# Designing a nanobody against a DUF4224 protein

A phenylalanine sits on a helix of the DUF4224 domain-containing protein from Rhodobacterales, offering its ring to the nanobody described here. All structures were computed, and each effect came from comparing predicted interfaces, with nothing measured.

Target sequence: MAQGICRMTPVEVPVLELLMREREKALSPREWKFRLAGYGYEIRDVAGRQMVTKLPENTDLGFLPAQGC

Starting nanobody: DVQLVESGGGLVQAGGSLRLSCAASGFISSFSMDYWGRQAPGKGREWVSGIITETGLTAYASSVKGRFTISRDNAKNTLYLQMNNLKPEDTALYYCVKQEILFDSSGNPIGSPLYWGQGTQVTVSS

This is the structural model for those sequences.
Amino acid sequence: MAQGICRMTPVEVPVLELLMREREKALSPREWKFRLAGYGYEIRDVAGRQMVTKLPENTDLGFLPAQGC
Amino acid sequence: DVQLVESGGGLVQAGGSLRLSCAASGFISSFSMDYWGRQAPGKGREWVSGIITETGLTAYASSVKGRFTISRDNAKNTLYLQMNNLKPEDTALYYCVKQEILFDSSGNPIGSPLYWGQGTQVTVSS
Repeated sequence: MAQGICRMTPVEVPVLELLMREREKALSPREWKFRLAGYGYEIRDVAGRQMVTKLPENTDLGFLPAQGC
Repeated sequence: DVQLVESGGGLVQAGGSLRLSCAASGFISSFSMDYWGRQAPGKGREWVSGIITETGLTAYASSVKGRFTISRDNAKNTLYLQMNNLKPEDTALYYCVKQEILFDSSGNPIGSPLYWGQGTQVTVSS
């Protein structure tokens, strides 16, 4: 991926901490996404990166840390 | 204060159907995630299907999508799992979970307590 992707706005720390703790609890990626939807979040793949959005308005909140950045 | 009781399990032949119920008491939830998990003998737990009470959004594990349907009767405070075209690999102890979603004073979601049922056995013979 281009270097510019690492410069995009990251999601705020309190949201990131919640998402990562729920990922550790989840038994599968499908469960993880279900749990996030319950909290009002969605993860979208945007050009190989994970954008966090706020449901139901789909407001972009920022990207999860990319591997290798 | 929240009690979950599963029912509807049993022995069924492959290709058959069962409907599981999970009755909840002591809880009136505006915001919860209700889901079914299962655990086969000698295996870890597997998340099967969930429904979000506020929005009605449903999700399924790939192994059951198209065969299982999750639903909820809000008047009875009861979660259901309709299981069709059952296979021997569906044999497991099925349990329901209610995960309450709590919000801070700003309306942001925070961590939530989990409530578990004891489970109902489903056995699918070939």

Residues are numbered sequentially along each chain, without an antibody numbering scheme. That phenylalanine is the target's Phe34, and its neighbours include Arg35, Ala37, Gly38 and Tyr39. In the starting model, the nanobody surrounded the ring with Met33 and Tyr35 from CDR1, Ile52 and Ala59 from CDR2, and the framework's Trp47, while CDR3 reached toward the target's Tyr39. Each candidate was made from, and compared with, the best design so far, called the parent. All substitutions were in the nanobody.

1. The first candidate combined Met33→Phe, Ala59→Met and Pro109→Val, and predicted affinity decreased. In the parent, Met33 lay across the target's Phe34, Arg35, Gly38 and Tyr39, Ala59 touched Phe34, and Pro109 in CDR3 rested on Tyr39 and Tyr41. The candidate could not be placed reliably, so its contacts were unknown. Extra bulk around the target's ring may have caused crowding.

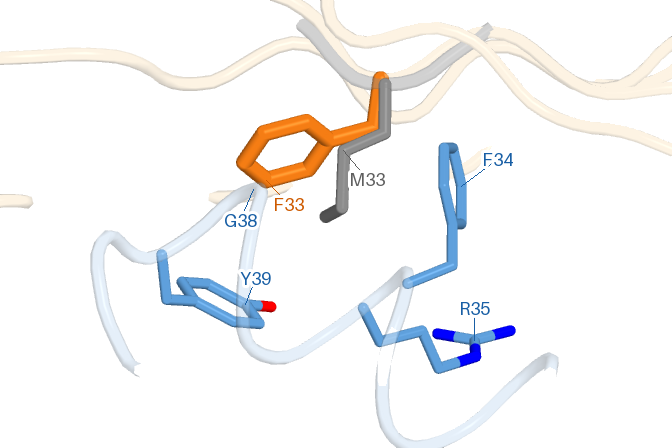
Met33→Phe overlaid on the parent's pose near target Phe34, Arg35, Gly38 and Tyr39, with the old side chain gray, the new one orange and target residues blue. Here and below, any dashes link polar atoms that lie close in one sampled model; the description keeps to bonds found in a majority of the models.

2. Gly50→Arg, Ile51→Leu and Gln99→Arg together decreased predicted affinity. The two CDR2 residues had only grazed the target's Phe34, while Gln99 in CDR3 had hydrogen-bonded to its Arg35 and Tyr39. No dependable complex emerged. An arginine at 99 would bring positive charge toward the target's own arginine, a plausible source of repulsion.

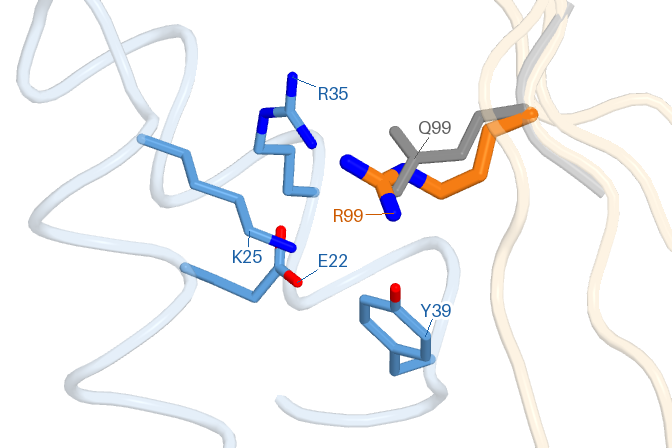
Gln99→Arg overlaid on the parent's pose, with target Glu22, Lys25, Arg35 and Tyr39.

3. With Ile28→Thr, Ile52→Asn and Glu54→Leu, predicted affinity decreased and the binding mode became uncertain. Of these positions, only Ile52 had steadily touched the target, covering Phe34, Ala37 and Gly38. That patch has no polar side chains to satisfy an amide, which makes the asparagine the likeliest suspect.

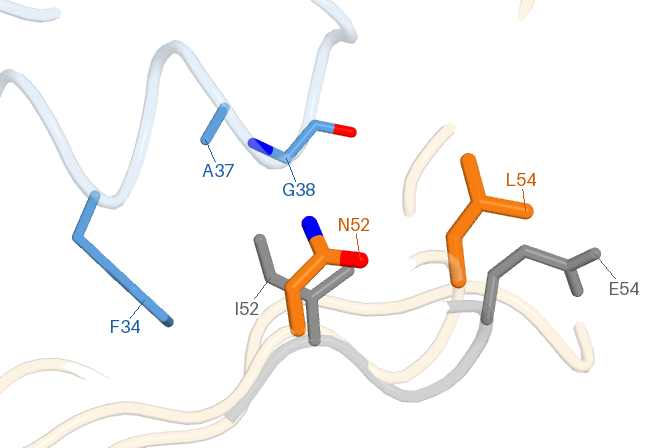
Ile52→Asn and Glu54→Leu, with target Phe34, Ala37 and Gly38.

4. Met33→Ile, Gln99→Leu and Pro113→Tyr gave a decrease in predicted affinity, without a trustworthy structure. Pro113 in CDR3 had made no lasting contact. Branched isoleucine might not follow the target helix as flexible methionine had, and leucine could not make Gln99's hydrogen bonds, but the effects could not be separated.

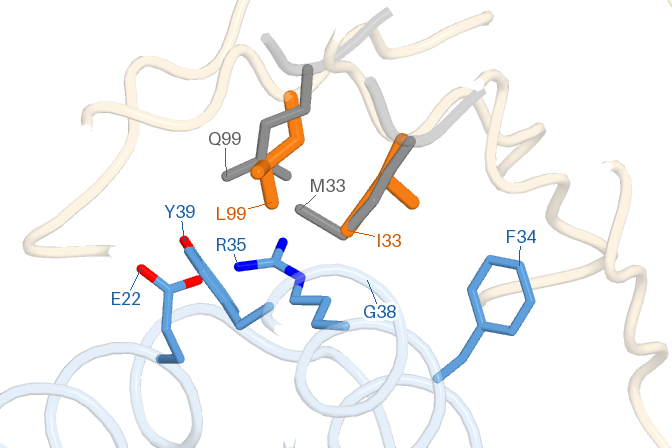
Met33→Ile and Gln99→Leu, with target Glu22, Phe34, Arg35, Gly38 and Tyr39.

5. Tyr35→Asn, Leu57→Asn and Pro109→Asp also decreased predicted affinity. The nanobody's Tyr35 had packed against the target's Phe34 and hydrogen-bonded to its Arg35, Leu57 in CDR2 had brushed Ala37, and Pro109 had met Tyr39 and Tyr41. The model settled on no arrangement, perhaps because so much nonpolar surface had turned polar at once.

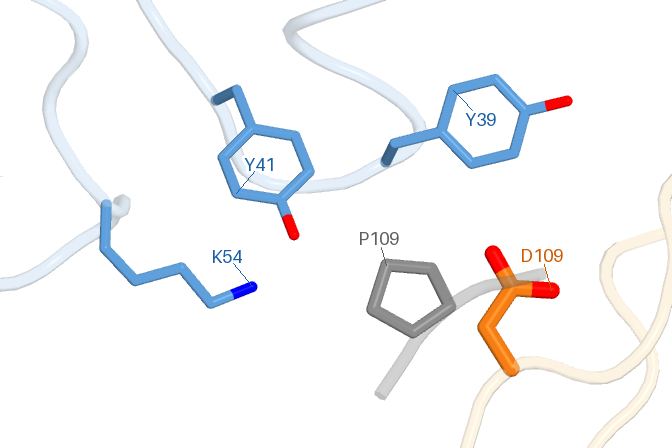
Pro109→Asp overlaid on the parent's pose, with target Tyr39, Tyr41 and Lys54.

6. For Gly50→Ala, Ala59→Gly and Ile101→Phe, predicted affinity decreased. The first two positions bordered the target's Phe34, and Ile101 in CDR3 had leaned on its Gly38 and Tyr39. A rigid ring may have been too large for that spot, though the resulting complex was too uncertain to show it.

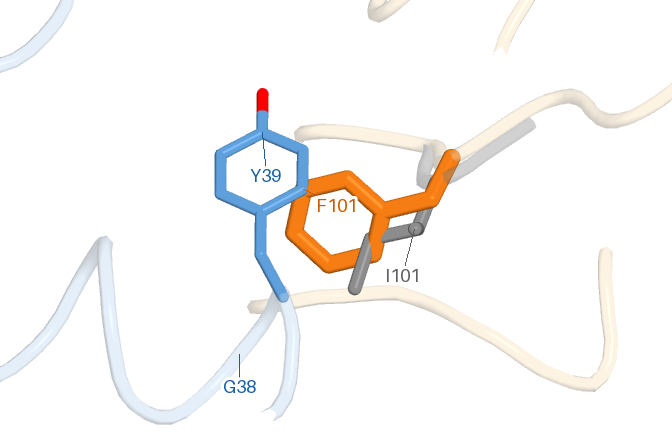
Ile101→Phe overlaid on the parent's pose, with target Gly38 and Tyr39.

7. Tyr35→Asp, Ala59→Gly and Pro109→Tyr left predicted affinity about the same. Asp35 gave up the tyrosine's packing on the target's Phe34 but formed a salt bridge with its Arg35. Gly59 only skimmed Phe34, Tyr109 kept Tyr39 but lost Tyr41, and the nanobody's Trp47 picked up the target's Leu27. Gains and losses apparently cancelled, and the starting design remained the parent.

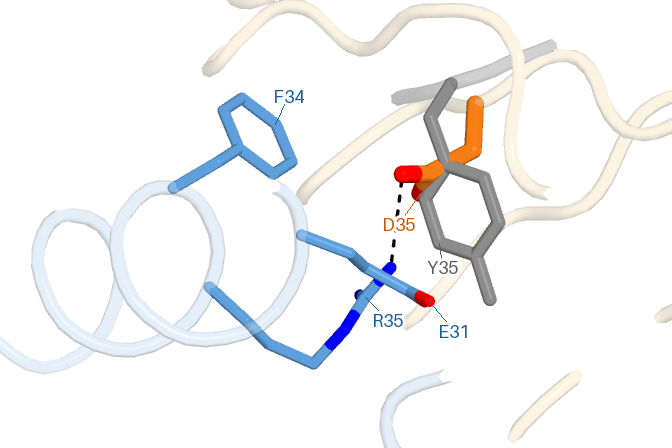
Tyr35→Asp, with target Glu31, Phe34 and Arg35.

8. Ile52→Val, Gln99→Glu and Leu114→Lys increased predicted affinity greatly. Glu99 replaced the glutamine's hydrogen bonds with a salt bridge to the target's Arg35, despite lying near the like-charged Glu22. Val52 still covered Phe34 and Gly38 but not Ala37, and CDR3 position 114 had no steady contact before or after. Elsewhere in the nanobody, Trp47 gained the target's Leu27 and Tyr35 lost its hydrogen bond. The charge pair seemed the best explanation, and this candidate became the parent.

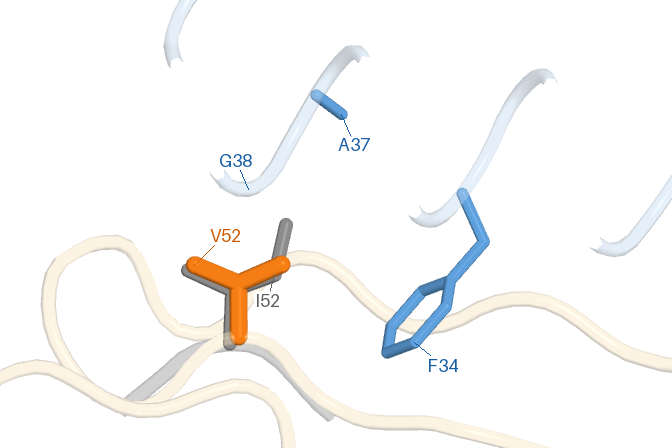
Ile52→Val, with target Phe34, Ala37 and Gly38.

9. After Ile51→Leu, Val52→Ala and Gly111→Ser, predicted affinity decreased. Leu51 grazed the target's Phe34 just as isoleucine had, but Ala52 now hardly reached Phe34 and Gly38. In CDR3, Ser111 lost the glycine's faint touch on Tyr39. Alanine was probably too short to fill the space against the helix.

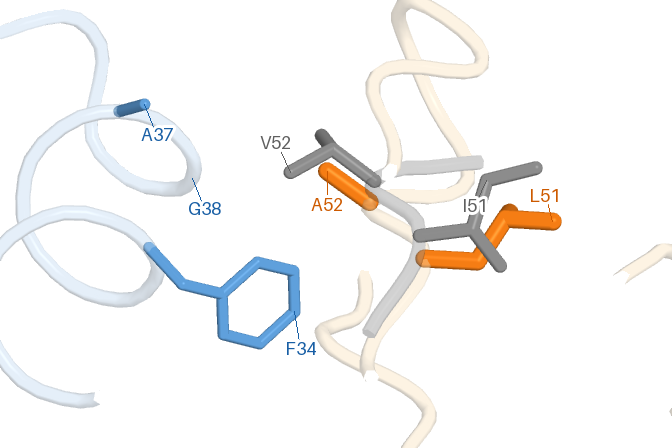
Val52→Ala and Ile51→Leu, with target Phe34, Ala37 and Gly38.

10. Val52→Tyr, Glu99→Trp and Ile101→Met decreased predicted affinity sharply, leaving no credible complex. Tryptophan ruled out the salt bridge to the target's Arg35, while the valine and isoleucine that had flanked its Gly38 gave way to longer side chains. Lost charge pairing and crowding could both have contributed.

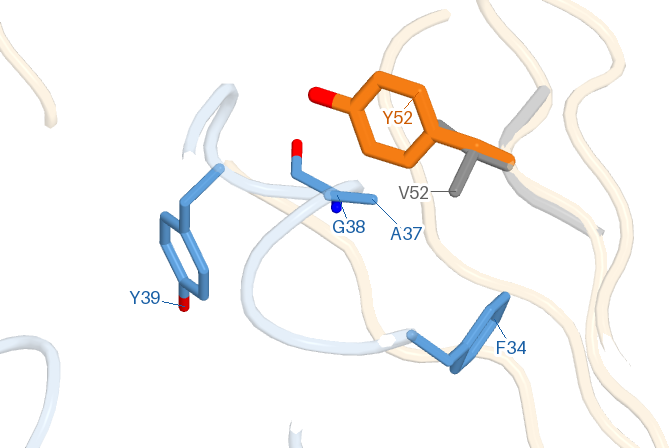
Val52→Tyr overlaid on the parent's pose, with target Phe34, Ala37, Gly38 and Tyr39.

11. Tyr35→Leu, Val52→Ser and Gly111→Ile brought a large decrease in predicted affinity, and the docking was unresolved. Both Tyr35 and Val52 had pressed on the target's Phe34, and Gly111 had just reached its Tyr39. A small, polar serine would probably cover the ring poorly, although the other substitutions may have mattered too.

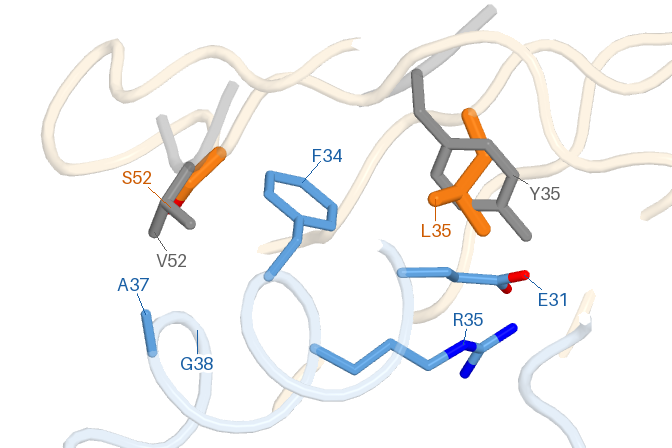
Tyr35→Leu and Val52→Ser, with target Glu31, Phe34, Arg35, Ala37 and Gly38.

12. With Val52→Ile, Ile110→Val and Lys114→Leu, predicted affinity held roughly steady, so the parent was kept. Ile52 covered the target's Phe34 and Gly38 as valine had, Val110 in CDR3 newly brushed Tyr39, and Leu114 made no stable contact. The nanobody's Tyr35 regained its hydrogen bond to Arg35, Glu99 added a salt bridge to the target's Lys25, and Met33 slipped off Gly38. Since this undid two substitutions from candidate 8 at no evident cost, it pointed to Glu99 as the main source of that gain.

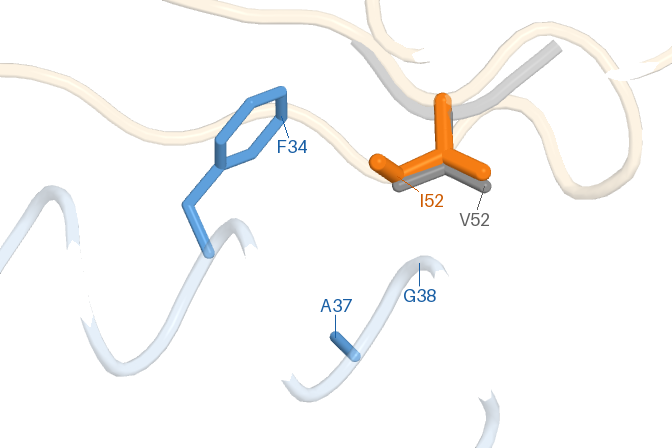
Val52→Ile, with target Phe34, Ala37 and Gly38.

13. Ser32→Pro, Met33→Glu and Glu99→Leu decreased predicted affinity steeply. Ser32 had no steady contact, but proline could have distorted CDR1. Glu33 put a charge where methionine had spread over a largely nonpolar stretch of the target helix, and Leu99 could not form the salt bridge to Arg35. With no reliable structure, the cause stayed open.

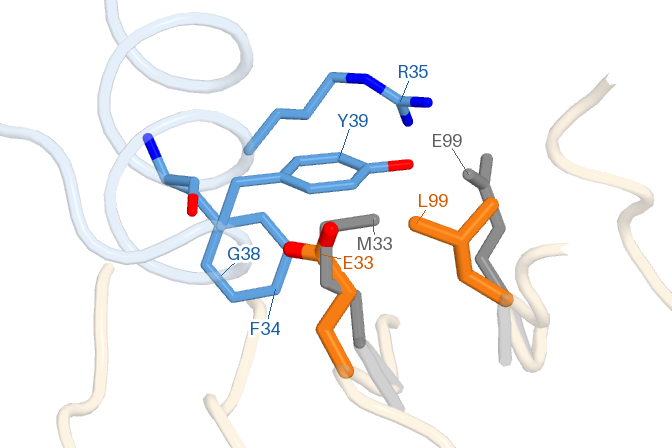
Met33→Glu and Glu99→Leu overlaid on the parent's pose, with target Phe34, Arg35, Gly38 and Tyr39.

14. Under Met33→Leu, Tyr35→Arg and Glu99→Trp, predicted affinity decreased heavily, and the chains found no convincing fit. The substitutions altered two residues lining the target's Phe34 and removed the acidic partner of its Arg35. The nanobody's new arginine may also have been repelled by that same target residue.

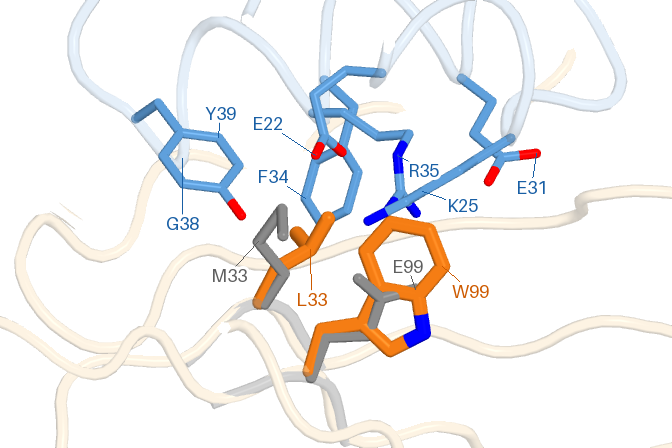
Met33→Leu and Glu99→Trp overlaid on the parent's pose, with target residues including Phe34, Arg35, Gly38 and Tyr39.

15. Phe31→Lys, Thr53→Val and Glu100→Asn increased predicted affinity. None of these positions, one in each CDR, touched the target steadily before or after. However, the nanobody's Val52 now reached the target's Ala37, and Ser112 in CDR3 hydrogen-bonded to its Tyr39. The effect was presumably indirect, perhaps through loop shape, and could not be assigned to one substitution. All three passed into the new parent.

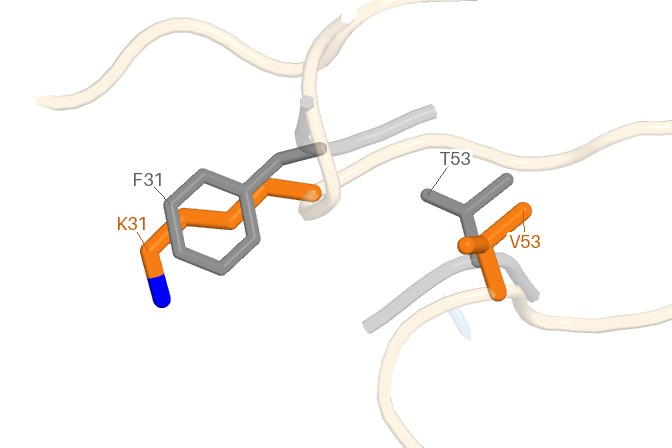
Phe31→Lys and Thr53→Val, with no target residue close enough to be drawn.

16. Gly50→Leu, Ile51→Thr and Val52→Phe produced a large decrease in predicted affinity. Gly50 and Ile51 had lain at the edge of the target's Phe34, and Val52 had fitted against Phe34, Ala37 and Gly38. The candidate had no well-defined placement, possibly because leucine and phenylalanine overfilled the space between CDR2 and the helix.

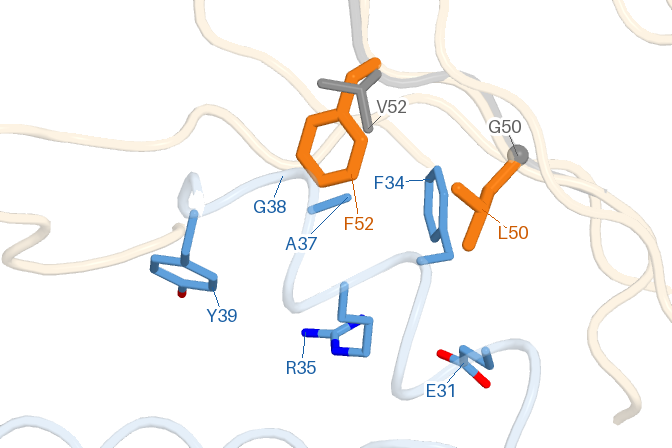
Val52→Phe and Gly50→Leu overlaid on the parent's pose, with target residues including Phe34, Ala37 and Gly38.

17. With Glu54→Ala, Glu99→Leu and Pro113→Val, predicted affinity increased. Leu99 packed against the target's Arg35, giving up the salt bridge but also ending the like-charge encounter with Glu22. Positions 54 and 113 remained without steady contacts. The nanobody's Met33 and Pro109 gained packing on Tyr39 and Tyr41 respectively, Ile110 made a backbone hydrogen bond to the target's Arg21, and Ile101 left Gly38. Arginine's long hydrocarbon stem may suit leucine, which suggests that candidates 4 and 13 suffered from their other substitutions, perhaps the loss of Met33. This candidate was carried forward.

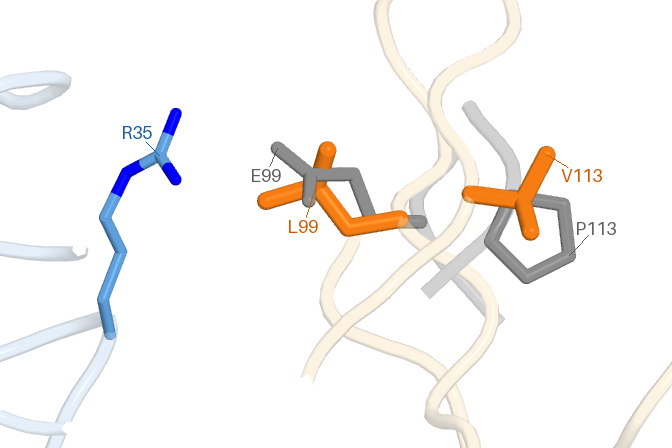
Glu99→Leu and Pro113→Val, with target Arg35.

Candidate 17 was the best design overall, with a confidently modelled interface and a large increase in predicted affinity over the start. It carried Phe31→Lys, Ile52→Val, Thr53→Val, Glu54→Ala, Gln99→Leu (by way of glutamate), Glu100→Asn, Pro113→Val and Leu114→Lys.

Final nanobody: DVQLVESGGGLVQAGGSLRLSCAASGFISSKSMDYWGRQAPGKGREWVSGIVVATGLTAYASSVKGRFTISRDNAKNTLYLQMNNLKPEDTALYYCVKLNILFDSSGNPIGSVKYWGQGTQVTVSS

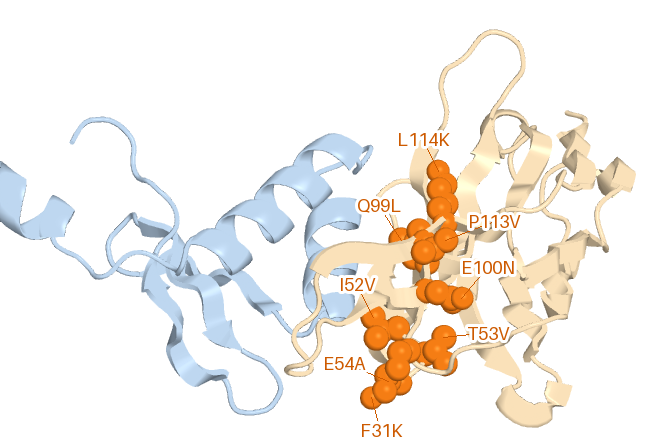
The final complex, with the target pale blue, the nanobody pale orange and side chains that differ from the start as orange spheres.

For this target, the predictions favored a close, mostly nonpolar fit around Phe34, supplied by the nanobody's Met33, Tyr35, Trp47, Val52 and Ala59. Position 52 suited a mid-sized branched side chain, either valine or isoleucine. Opposite the target's Arg35, position 99 could take glutamate for a salt bridge or leucine for packing. Along CDR3, the favored design held the target's Tyr39 with Ile101, Pro109 and a hydrogen bond from Ser112, while Pro109 also reached Leu18 and Tyr41, and Ile110 made its backbone hydrogen bond to Arg21.

The predictions disfavored candidates that replaced Met33, enlarged Gly50 or Ile101, made position 52 tiny, polar or aromatic, put tryptophan at 99, or set an arginine against the target's Arg35. Because substitutions always came in groups, these preferences remain inferences from the computed results.